The chemical problem at this site on the enoyl reductase (ER) domain-containing protein from Latilactobacillus is that lysines and arginines sit among small hydrophobic patches, largely on loops. A binder has to cover the greasy parts without stripping water from charges it cannot pair.

Target sequence: MEKFGFNQFGDPTVFERFEQAVPVPKEQQVLIKVLAFGINPYDALLRSGNQQTVRPLPFPIFPGADVVGEIVELGSAVDDYRVGEIVINHRSLGGYSEFVTASTNKIIRKPVSLSIAEAAGLPTAGITAYNTLMHFTHFKHGDSIAIMGASGAVGNLLVQLALAAHLDVTAIAHSRNREYLESFGVQHILAYDAPESLVTINRQIKIGVNTSQNPESAQLLNQLIAPNGYFASTTILPTEDQQLADVTYQMVYPRKDQPSLTALQDLSELIDQGLIHVTVHETLPFTLDGVITAHQLLATHHAPGKIIISR

The starting design was a 69-residue minibinder: MIDEALDILKKVFPGMTKDEIIYEFFVENDDEDGSFEYLSKLVSSPEEKEILRKALEEYYDIYFYNQQF

Structure prediction before any mutation:
Amino acid sequence: MEKFGFNQFGDPTVFERFEQAVPVPKEQQVLIKVLAFGINPYDALLRSGNQQTVRPLPFPIFPGADVVGEIVELGSAVDDYRVGEIVINHRSLGGYSEFVTASTNKIIRKPVSLSIAEAAGLPTAGITAYNTLMHFTHFKHGDSIAIMGASGAVGNLLVQLALAAHLDVTAIAHSRNREYLESFGVQHILAYDAPESLVTINRQIKIGVNTSQNPESAQLLNQLIAPNGYFASTTILPTEDQQLADVTYQMVYPRKDQPSLTALQDLSELIDQGLIHVTVHETLPFTLDGVITAHQLLATHHAPGKIIISR
Amino acid sequence: MIDEALDILKKVFPGMTKDEIIYEFFVENDDEDGSFEYLSKLVSSPEEKEILRKALEEYYDIYFYNQQF
Repeated sequence: MEKFGFNQFGDPTVFERFEQAVPVPKEQQVLIKVLAFGINPYDALLRSGNQQTVRPLPFPIFPGADVVGEIVELGSAVDDYRVGEIVINHRSLGGYSEFVTASTNKIIRKPVSLSIAEAAGLPTAGITAYNTLMHFTHFKHGDSIAIMGASGAVGNLLVQLALAAHLDVTAIAHSRNREYLESFGVQHILAYDAPESLVTINRQIKIGVNTSQNPESAQLLNQLIAPNGYFASTTILPTEDQQLADVTYQMVYPRKDQPSLTALQDLSELIDQGLIHVTVHETLPFTLDGVITAHQLLATHHAPGKIIISR
Repeated sequence: MIDEALDILKKVFPGMTKDEIIYEFFVENDDEDGSFEYLSKLVSSPEEKEILRKALEEYYDIYFYNQQF
């Protein structure tokens, strides 16, 4: 079977095609024939060597956290799935492959309403958005929330989840993405490229969530937070001297008590209710050239939505 | 505990390097409990099983949990 990975760090052209045996599922696993996989910013950090000291990995490295595919074989202890079912798999690595094995606690059935490409766009961004809202915001019904980077892969799902949770949502993005955000029925849309428009709500927002890498965007959001409010970030916090004494600041990070499977199952139910939609920016071929092109596109301003490699 | 676990697993899988053992059993599937369930059946002593359990917990705590995205 073919896999896509690299034997050295560098630009997207370091990707190579590898031939390996089709893996055999362990007793609690299924074998998935991959139909599509998602491309994440983390995959580029691995490729560039940015993660070398934080997460040392042996070469060759095969990225890919987001997989959708067909079950073609069952491990001997698997009794809750059948061959032919289409499943979504969230994993650490190895998704850039024609086949993967996955434990049944790392899969869900694909929601009928999602296309294959949309399904491949869900796991990483959806789990991040879900866990951020559910575990890092302390929200109550009707609370005000402002989301910076609201047109990005995580940000748009945060907007939709906050709407489904009956929050008063302010979406903050580049002005070019206004029409996209309007499609969700968001109460308030503001542009970080017109920061004077944000001043009218300074110190009025209970909950801020930052998904932008831009320090200026983090500080713009920071200025909006009400006394005793919350600031959560998937990316960066305001600097320590910018932080307000009456605001709680948290970085979002994976926790063992916040299992990805729970997030995926709840997201699946919200999708079935029509409350959550997955945006696909572009679908590229299931080839080495498709992977290289996807990583080149990832380095651009490619909002809204996810880049997908699909059969 | 990770190094002790790799020494144990190198004896179980003499044809694999320690790096191949890490990739196959600690990293790719992101399933701490499933990896422990599989590997613990391949060692006989309760002491070795406990070393494997602690090594998987330590690996996941360092490299998966409590890390920024």

Every structure and binding outcome here was computed rather than measured. Each mutant was built on the running best, and all swaps refer to binder residues.

## Mutant 1: positions 25 and 30

Introduced into the starting design, Phe25→Leu and Asp30→Glu produced a predicted loss in binding. Phe25, in helix 2, had rested against target Lys26. Asp30, in the following loop, had nestled against target Arg91 and Ser92 while its backbone hydrogen-bonded to target Lys106. The mutant could not be placed reliably on the target, so there were no new contacts to explain the loss, and both swaps were dropped.

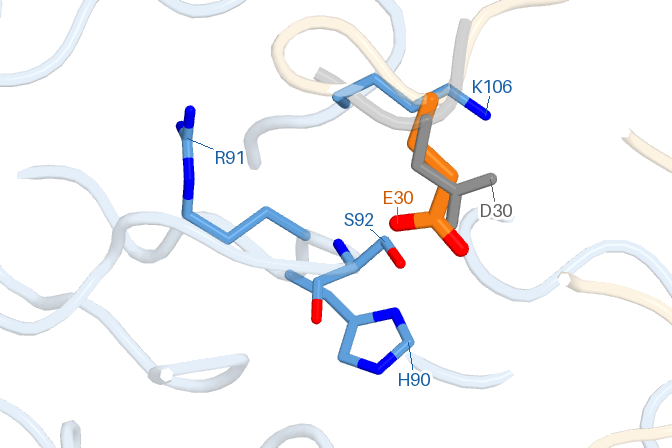
Asp30→Glu, with the old side chain in gray, the new one in orange, and target His90, Arg91, Ser92 and Lys106 in blue. Here and below, any dashes link polar atoms that lie close in one sampled model; a bond that most other predictions lack is treated as absent in the text.

## Mutant 2: positions 37, 67 and 69

Tighter binding was computed for Glu37→Lys, Gln67→Arg and Phe69→Tyr, and all three were carried forward. At the binder's C-terminus, Tyr69 kept phenylalanine's contacts with target Thr128 and Pro254 and added Val252 and Tyr253. Binder Glu28 also gained a salt bridge to target Arg91 and backbone hydrogen bonds to target Ser92 and Leu93.

Lys37, in helix 3, found no lasting partner, and Arg67 replaced a loosely engaged glutamine with a positive charge near target Arg55. The added contacts may have outweighed that repulsion, but no swap could be credited alone.

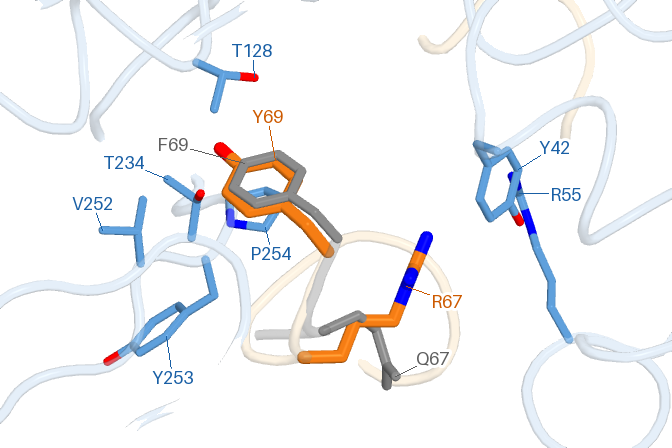
Phe69→Tyr and Gln67→Arg, with target Tyr42, Arg55, Thr128, Val252, Tyr253 and Pro254.

## Mutant 3: positions 23 and 29

Between the running best and the variant with Tyr23→Ile and Asn29→Phe, the better predicted binder was the variant, so both helix 2 swaps stayed. Tyr23 had been lying on target Leu93, whereas Ile23 settled on target Pro58. Position 29 traded a hydrogen bond to target Arg91 for packing against target Lys26, whose long hydrocarbon stem can support a ring.

Binder Phe25 lost its hold on that lysine, and Glu28 lost its new links to target Arg91 and Ser92. Better nonpolar fit plausibly made up for this.

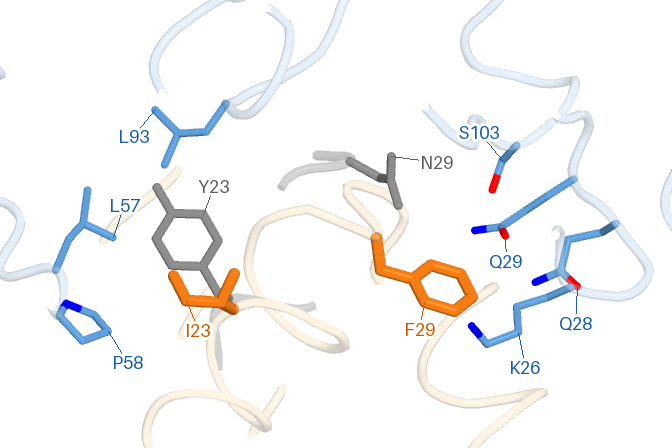
Asn29→Phe and Tyr23→Ile, with target Lys26, Pro58 and Leu93.

## Mutant 4: positions 27, 38 and 51

For Val27→Ile, Tyr38→Glu and Ile51→Val, the modelled binding outlook was negative, and none was kept. Position 27 stayed on target Leu93, and position 51 had no stable target contact either way. My suspect was Glu38 in helix 3, which replaced a ring lying on target Lys26 with a negative charge near target Glu27. The hydrogen bond from binder Gly34's backbone to target Gln28 also disappeared.

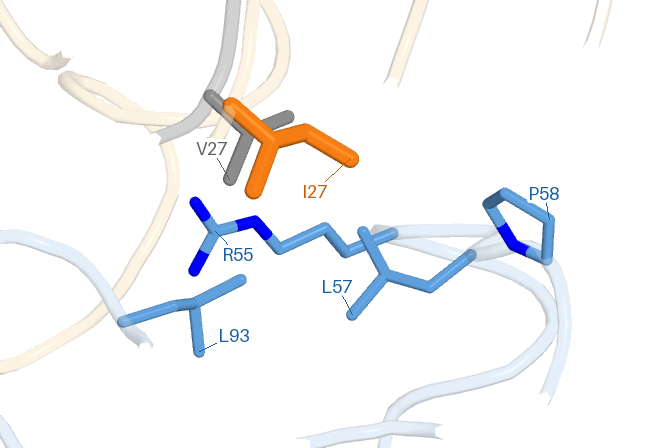
Val27→Ile, with target Arg55, Leu57, Pro58 and Leu93.

## Mutant 5: positions 19 and 63

In predicted binding, Asp19→Glu with Tyr63→His made the binder inferior to the running best. Either acid at position 19 lay against target Pro58. In helix 4, Tyr63 had spanned target Val54, Arg55 and Pro56, but the smaller, more polar histidine missed the valine.

Binder Phe25 regained target Lys26, while Phe64 came off target Ser92 and Tyr69 lost a hydrogen bond it had by then formed with target Asn131. A looser C-terminal region may have been the cost.

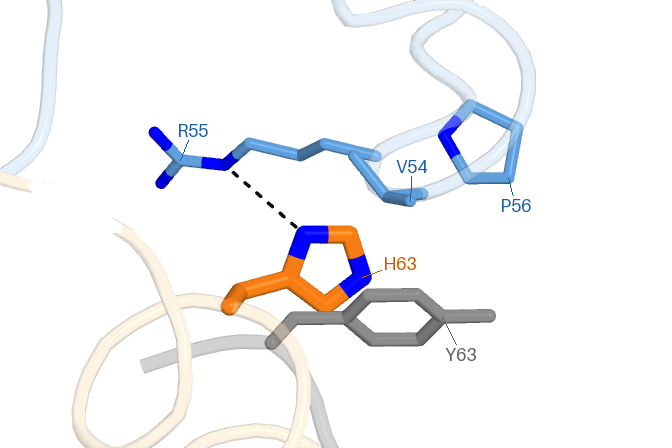
Tyr63→His, with target Val54, Arg55 and Pro56.

## Mutant 6: positions 29 and 63

Putting Phe29→Asn and Tyr63→Phe into the running best produced a computed loss in binding. The restored Asn29 left target Lys26 and only grazed other residues, although binder Phe25 returned to the lysine. Like histidine, Phe63 missed target Val54, and Tyr69 again lost its bond to target Asn131. This hinted that tyrosine in particular suited position 63, though both tests included a second swap.

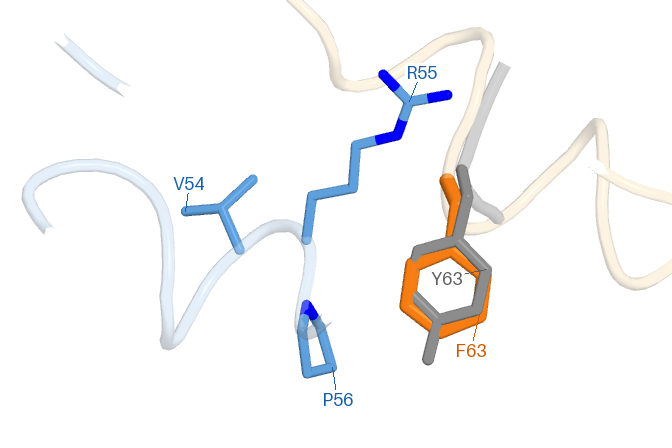
Tyr63→Phe, with target Val54, Arg55 and Pro56.

## Mutant 7: positions 31 and 38

Much weaker binding was computed for Asp31→Ser with Tyr38→Phe. Loop residue Asp31 had touched and hydrogen-bonded to target Ser103, and Tyr38 had leaned on target Lys26. Serine is shorter and uncharged, and phenylalanine lacks the hydroxyl, so either could have mattered. With no trustworthy model of the new complex, the cause stayed open.

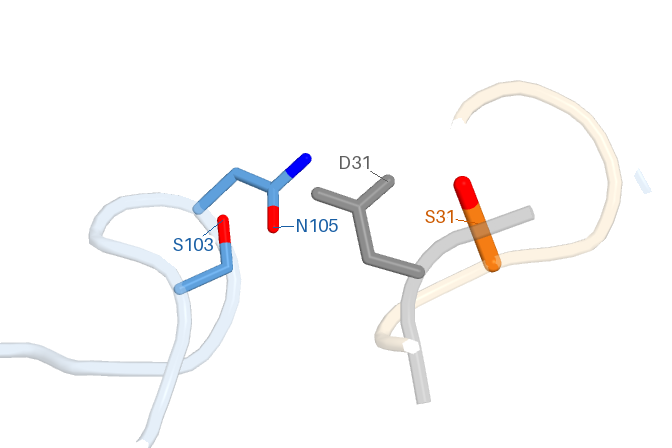
Asp31→Ser, with target Ser103 and Asn105.

## Mutant 8: positions 30 and 69

Set against the variant carrying Asp30→Glu and Tyr69→Trp, the running best remained the better predicted binder. Glu30 stayed on target Arg91 and Ser92 and added a hydrogen bond to the serine, but lost aspartate's salt bridge and backbone hydrogen bond to target Lys106.

Trp69 gave up tyrosine's packing and its bond to target Asn131, merely brushing target Tyr42, Gln51 and Thr234. Both replacements may have been too large for the original geometry.

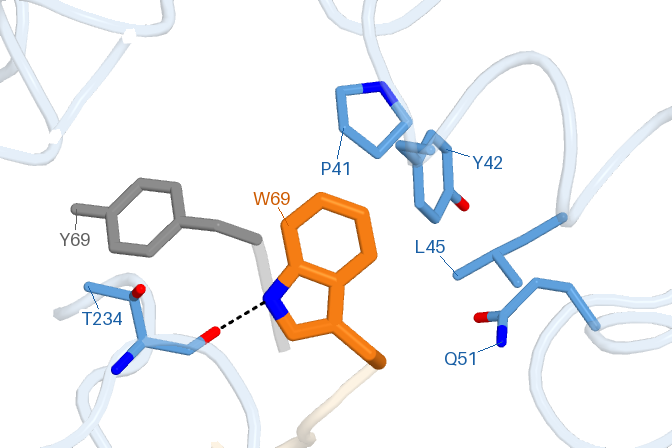
Tyr69→Trp, with the old binder laid onto the new pose, beside target Tyr42, Gln51 and Thr234.

## Mutant 9: positions 19 and 67

The predicted binding outlook for Asp19→Val with Arg67→Phe was strongly negative. Val19 still touched target Pro58. Phe67 kept arginine's contact with target Tyr42 and lay against target Arg55 without the charge repulsion. On paper that looked harmless or even helpful, so the contacts did not explain the large drop.

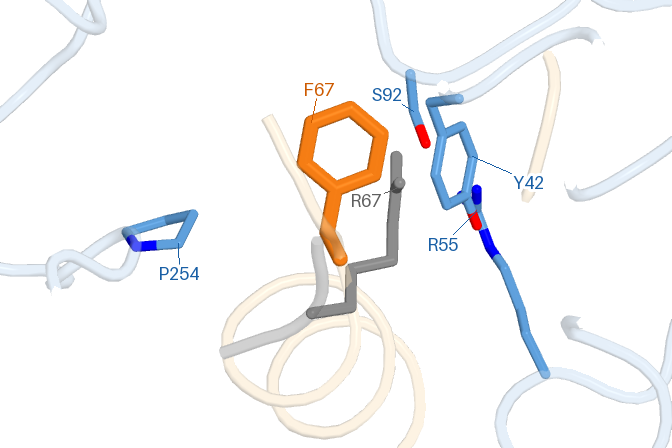
Arg67→Phe, with the old binder laid onto the new pose, beside target Tyr42, Arg55, Ser92 and Pro254.

## Mutant 10: positions 25 and 64

Phe25→His and Phe64→Ile were expected to make the binder far inferior to the running best. Position 25 only skimmed target Lys26 before and after. In helix 4, Phe64 had rested on target Ser92, whereas Ile64 scarcely reached it or target Arg55. Binder Gln68 also lost a hydrogen bond to the backbone of target Thr235. Isoleucine perhaps removed the ring's packing while offering these polar neighbours nothing in return.

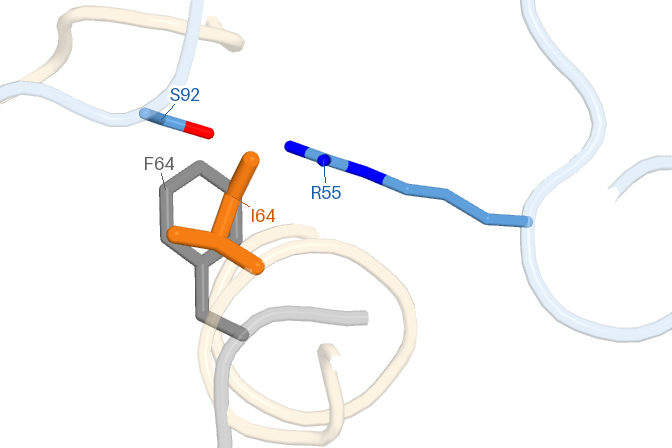
Phe64→Ile, with target Arg55 and Ser92.

## Mutant 11: positions 24 and 28

Introduced together, Glu24→Gly and Glu28→Asp produced a loss in modelled binding. Helix 2 lost the salt bridges from Glu24 to target Lys26 and from Glu28 to target Lys3. Glycine has no side chain to offer and tends to destabilize helices. Aspartate kept the charge but apparently lacked the reach, making only glancing contact with target Arg91.

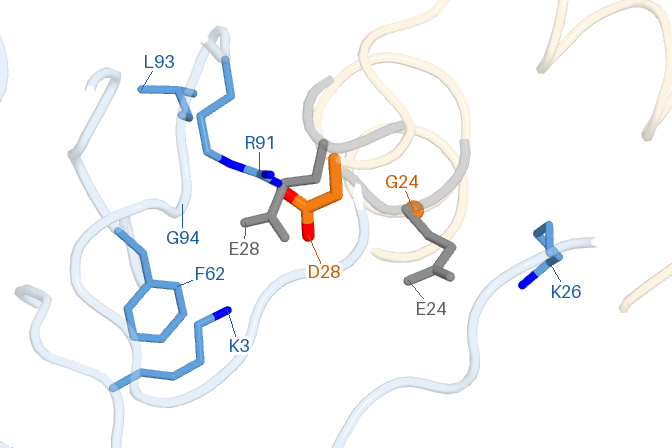
Glu28→Asp and Glu24→Gly, with target Lys3, Lys26 and Arg91.

## Mutant 12: positions 19 and 67

For Asp19→Thr with Arg67→Gln, the computed result was weaker binding. Thr19 stayed on target Pro58. Gln67 relieved the repulsion with target Arg55 but gave up target Tyr42, keeping only faint contacts nearby. Binder Phe25 regained target Lys26, and Gly34 lost its bond to target Gln28.

Lost packing could not be a general explanation at position 67, since Phe67 had retained it in a mutant that fared badly. Both mutants also removed Asp19, which may have contributed.

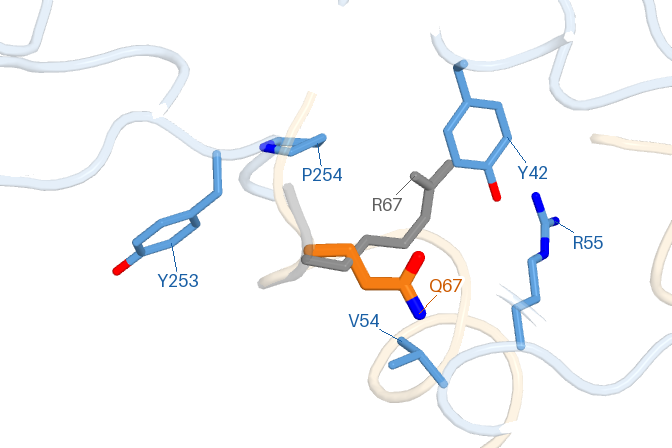
Arg67→Gln, with target Tyr42, Val54, Arg55, Tyr253 and Pro254.

## Mutant 13: positions 25 and 64

Of the running best and the variant with Phe25→Tyr and Phe64→Glu, the variant was predicted to bind better, and both swaps were kept. Tyr25 remained marginal at target Lys26. Glu64 replaced the ring's packing with a salt bridge to target Arg55 and a hydrogen bond to target Ser92. A carboxylate can satisfy both neighbours, as isoleucine could not, making it the likelier contributor.

Binder Gln68 lost its bond to target Thr235 here too, so that loss alone was unlikely to explain mutant 10.

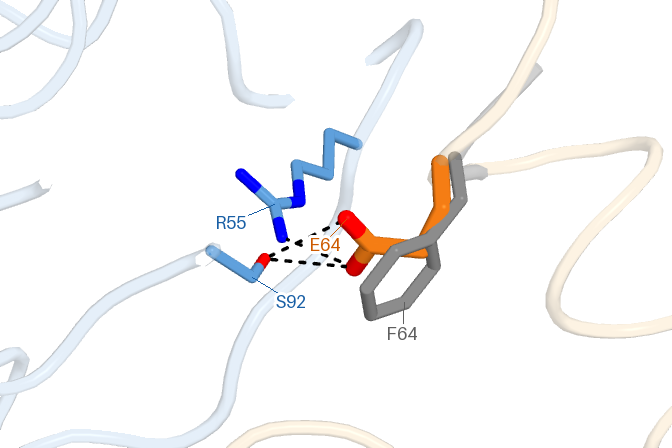
Phe64→Glu, with target Arg55 and Ser92.

## Mutant 14: positions 66 and 67

With Asn66→Trp and Arg67→Ile, the computed binding outlook was negative, and neither was adopted. Asn66 had shared a backbone-to-backbone hydrogen bond with target Pro254, which Trp66 hardly touched. Ile67 left target Tyr42 without finding another partner, and binder Tyr65 came off target Arg255. The bulky and branched side chains probably shifted the tail, and a new salt bridge from binder Asp61 to target Lys256 did not compensate.

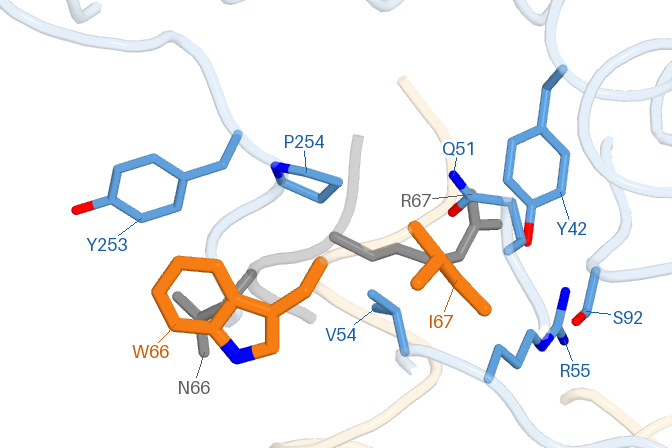
Arg67→Ile and Asn66→Trp, with target Tyr42, Arg55, Tyr253 and Pro254.

## What the predictions favored

The overall best was mutant 13, predicted to bind far better than the start and with a confidently modelled interface. It carried Tyr23→Ile, Phe25→Tyr, Asn29→Phe, Glu37→Lys, Phe64→Glu, Gln67→Arg and Phe69→Tyr.

Final sequence: MIDEALDILKKVFPGMTKDEIIIEYFVEFDDEDGSFKYLSKLVSSPEEKEILRKALEEYYDIYEYNRQY

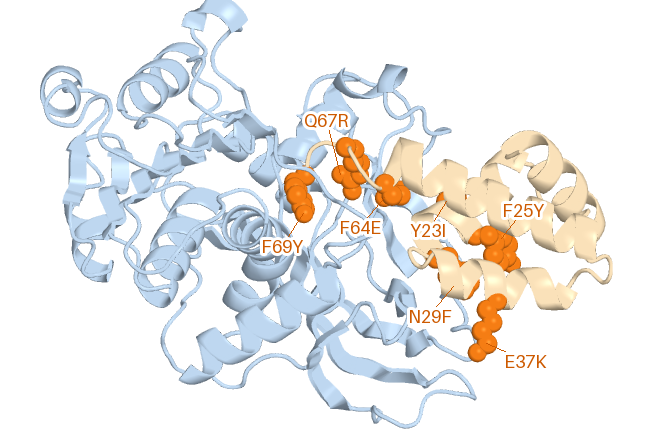
The whole final complex, with the target in pale blue, the binder in pale orange and side chains that differ from the start as orange spheres.

Swaps always came in groups, so preferences at single positions were inferences. The predictions favored acids of suitable length facing the target's basic residues: glutamate at binder positions 24, 28 and 64 for target Lys26, Lys3 and Arg55, respectively, and aspartate at 30 for target Lys106. Binder Asp31 added a hydrogen bond to target Ser103.

For packing, they favored Ile23 and Val27 on target Pro58 and Leu93, Phe29 and Tyr38 on target Lys26, and Tyr63 across target Val54 to Pro56. In the tail, the preferred arrangement had Asn66's backbone on target Pro254, Arg67 on target Tyr42, and Tyr69 by target Thr128 and Asn131.

The changes to avoid, by these predictions, were resizing or removing those acids or binder Asp19, placing a negative charge beside target Glu27, replacing the tyrosines at 38, 63 and 69, and loading positions 66 and 67 with hydrophobic side chains.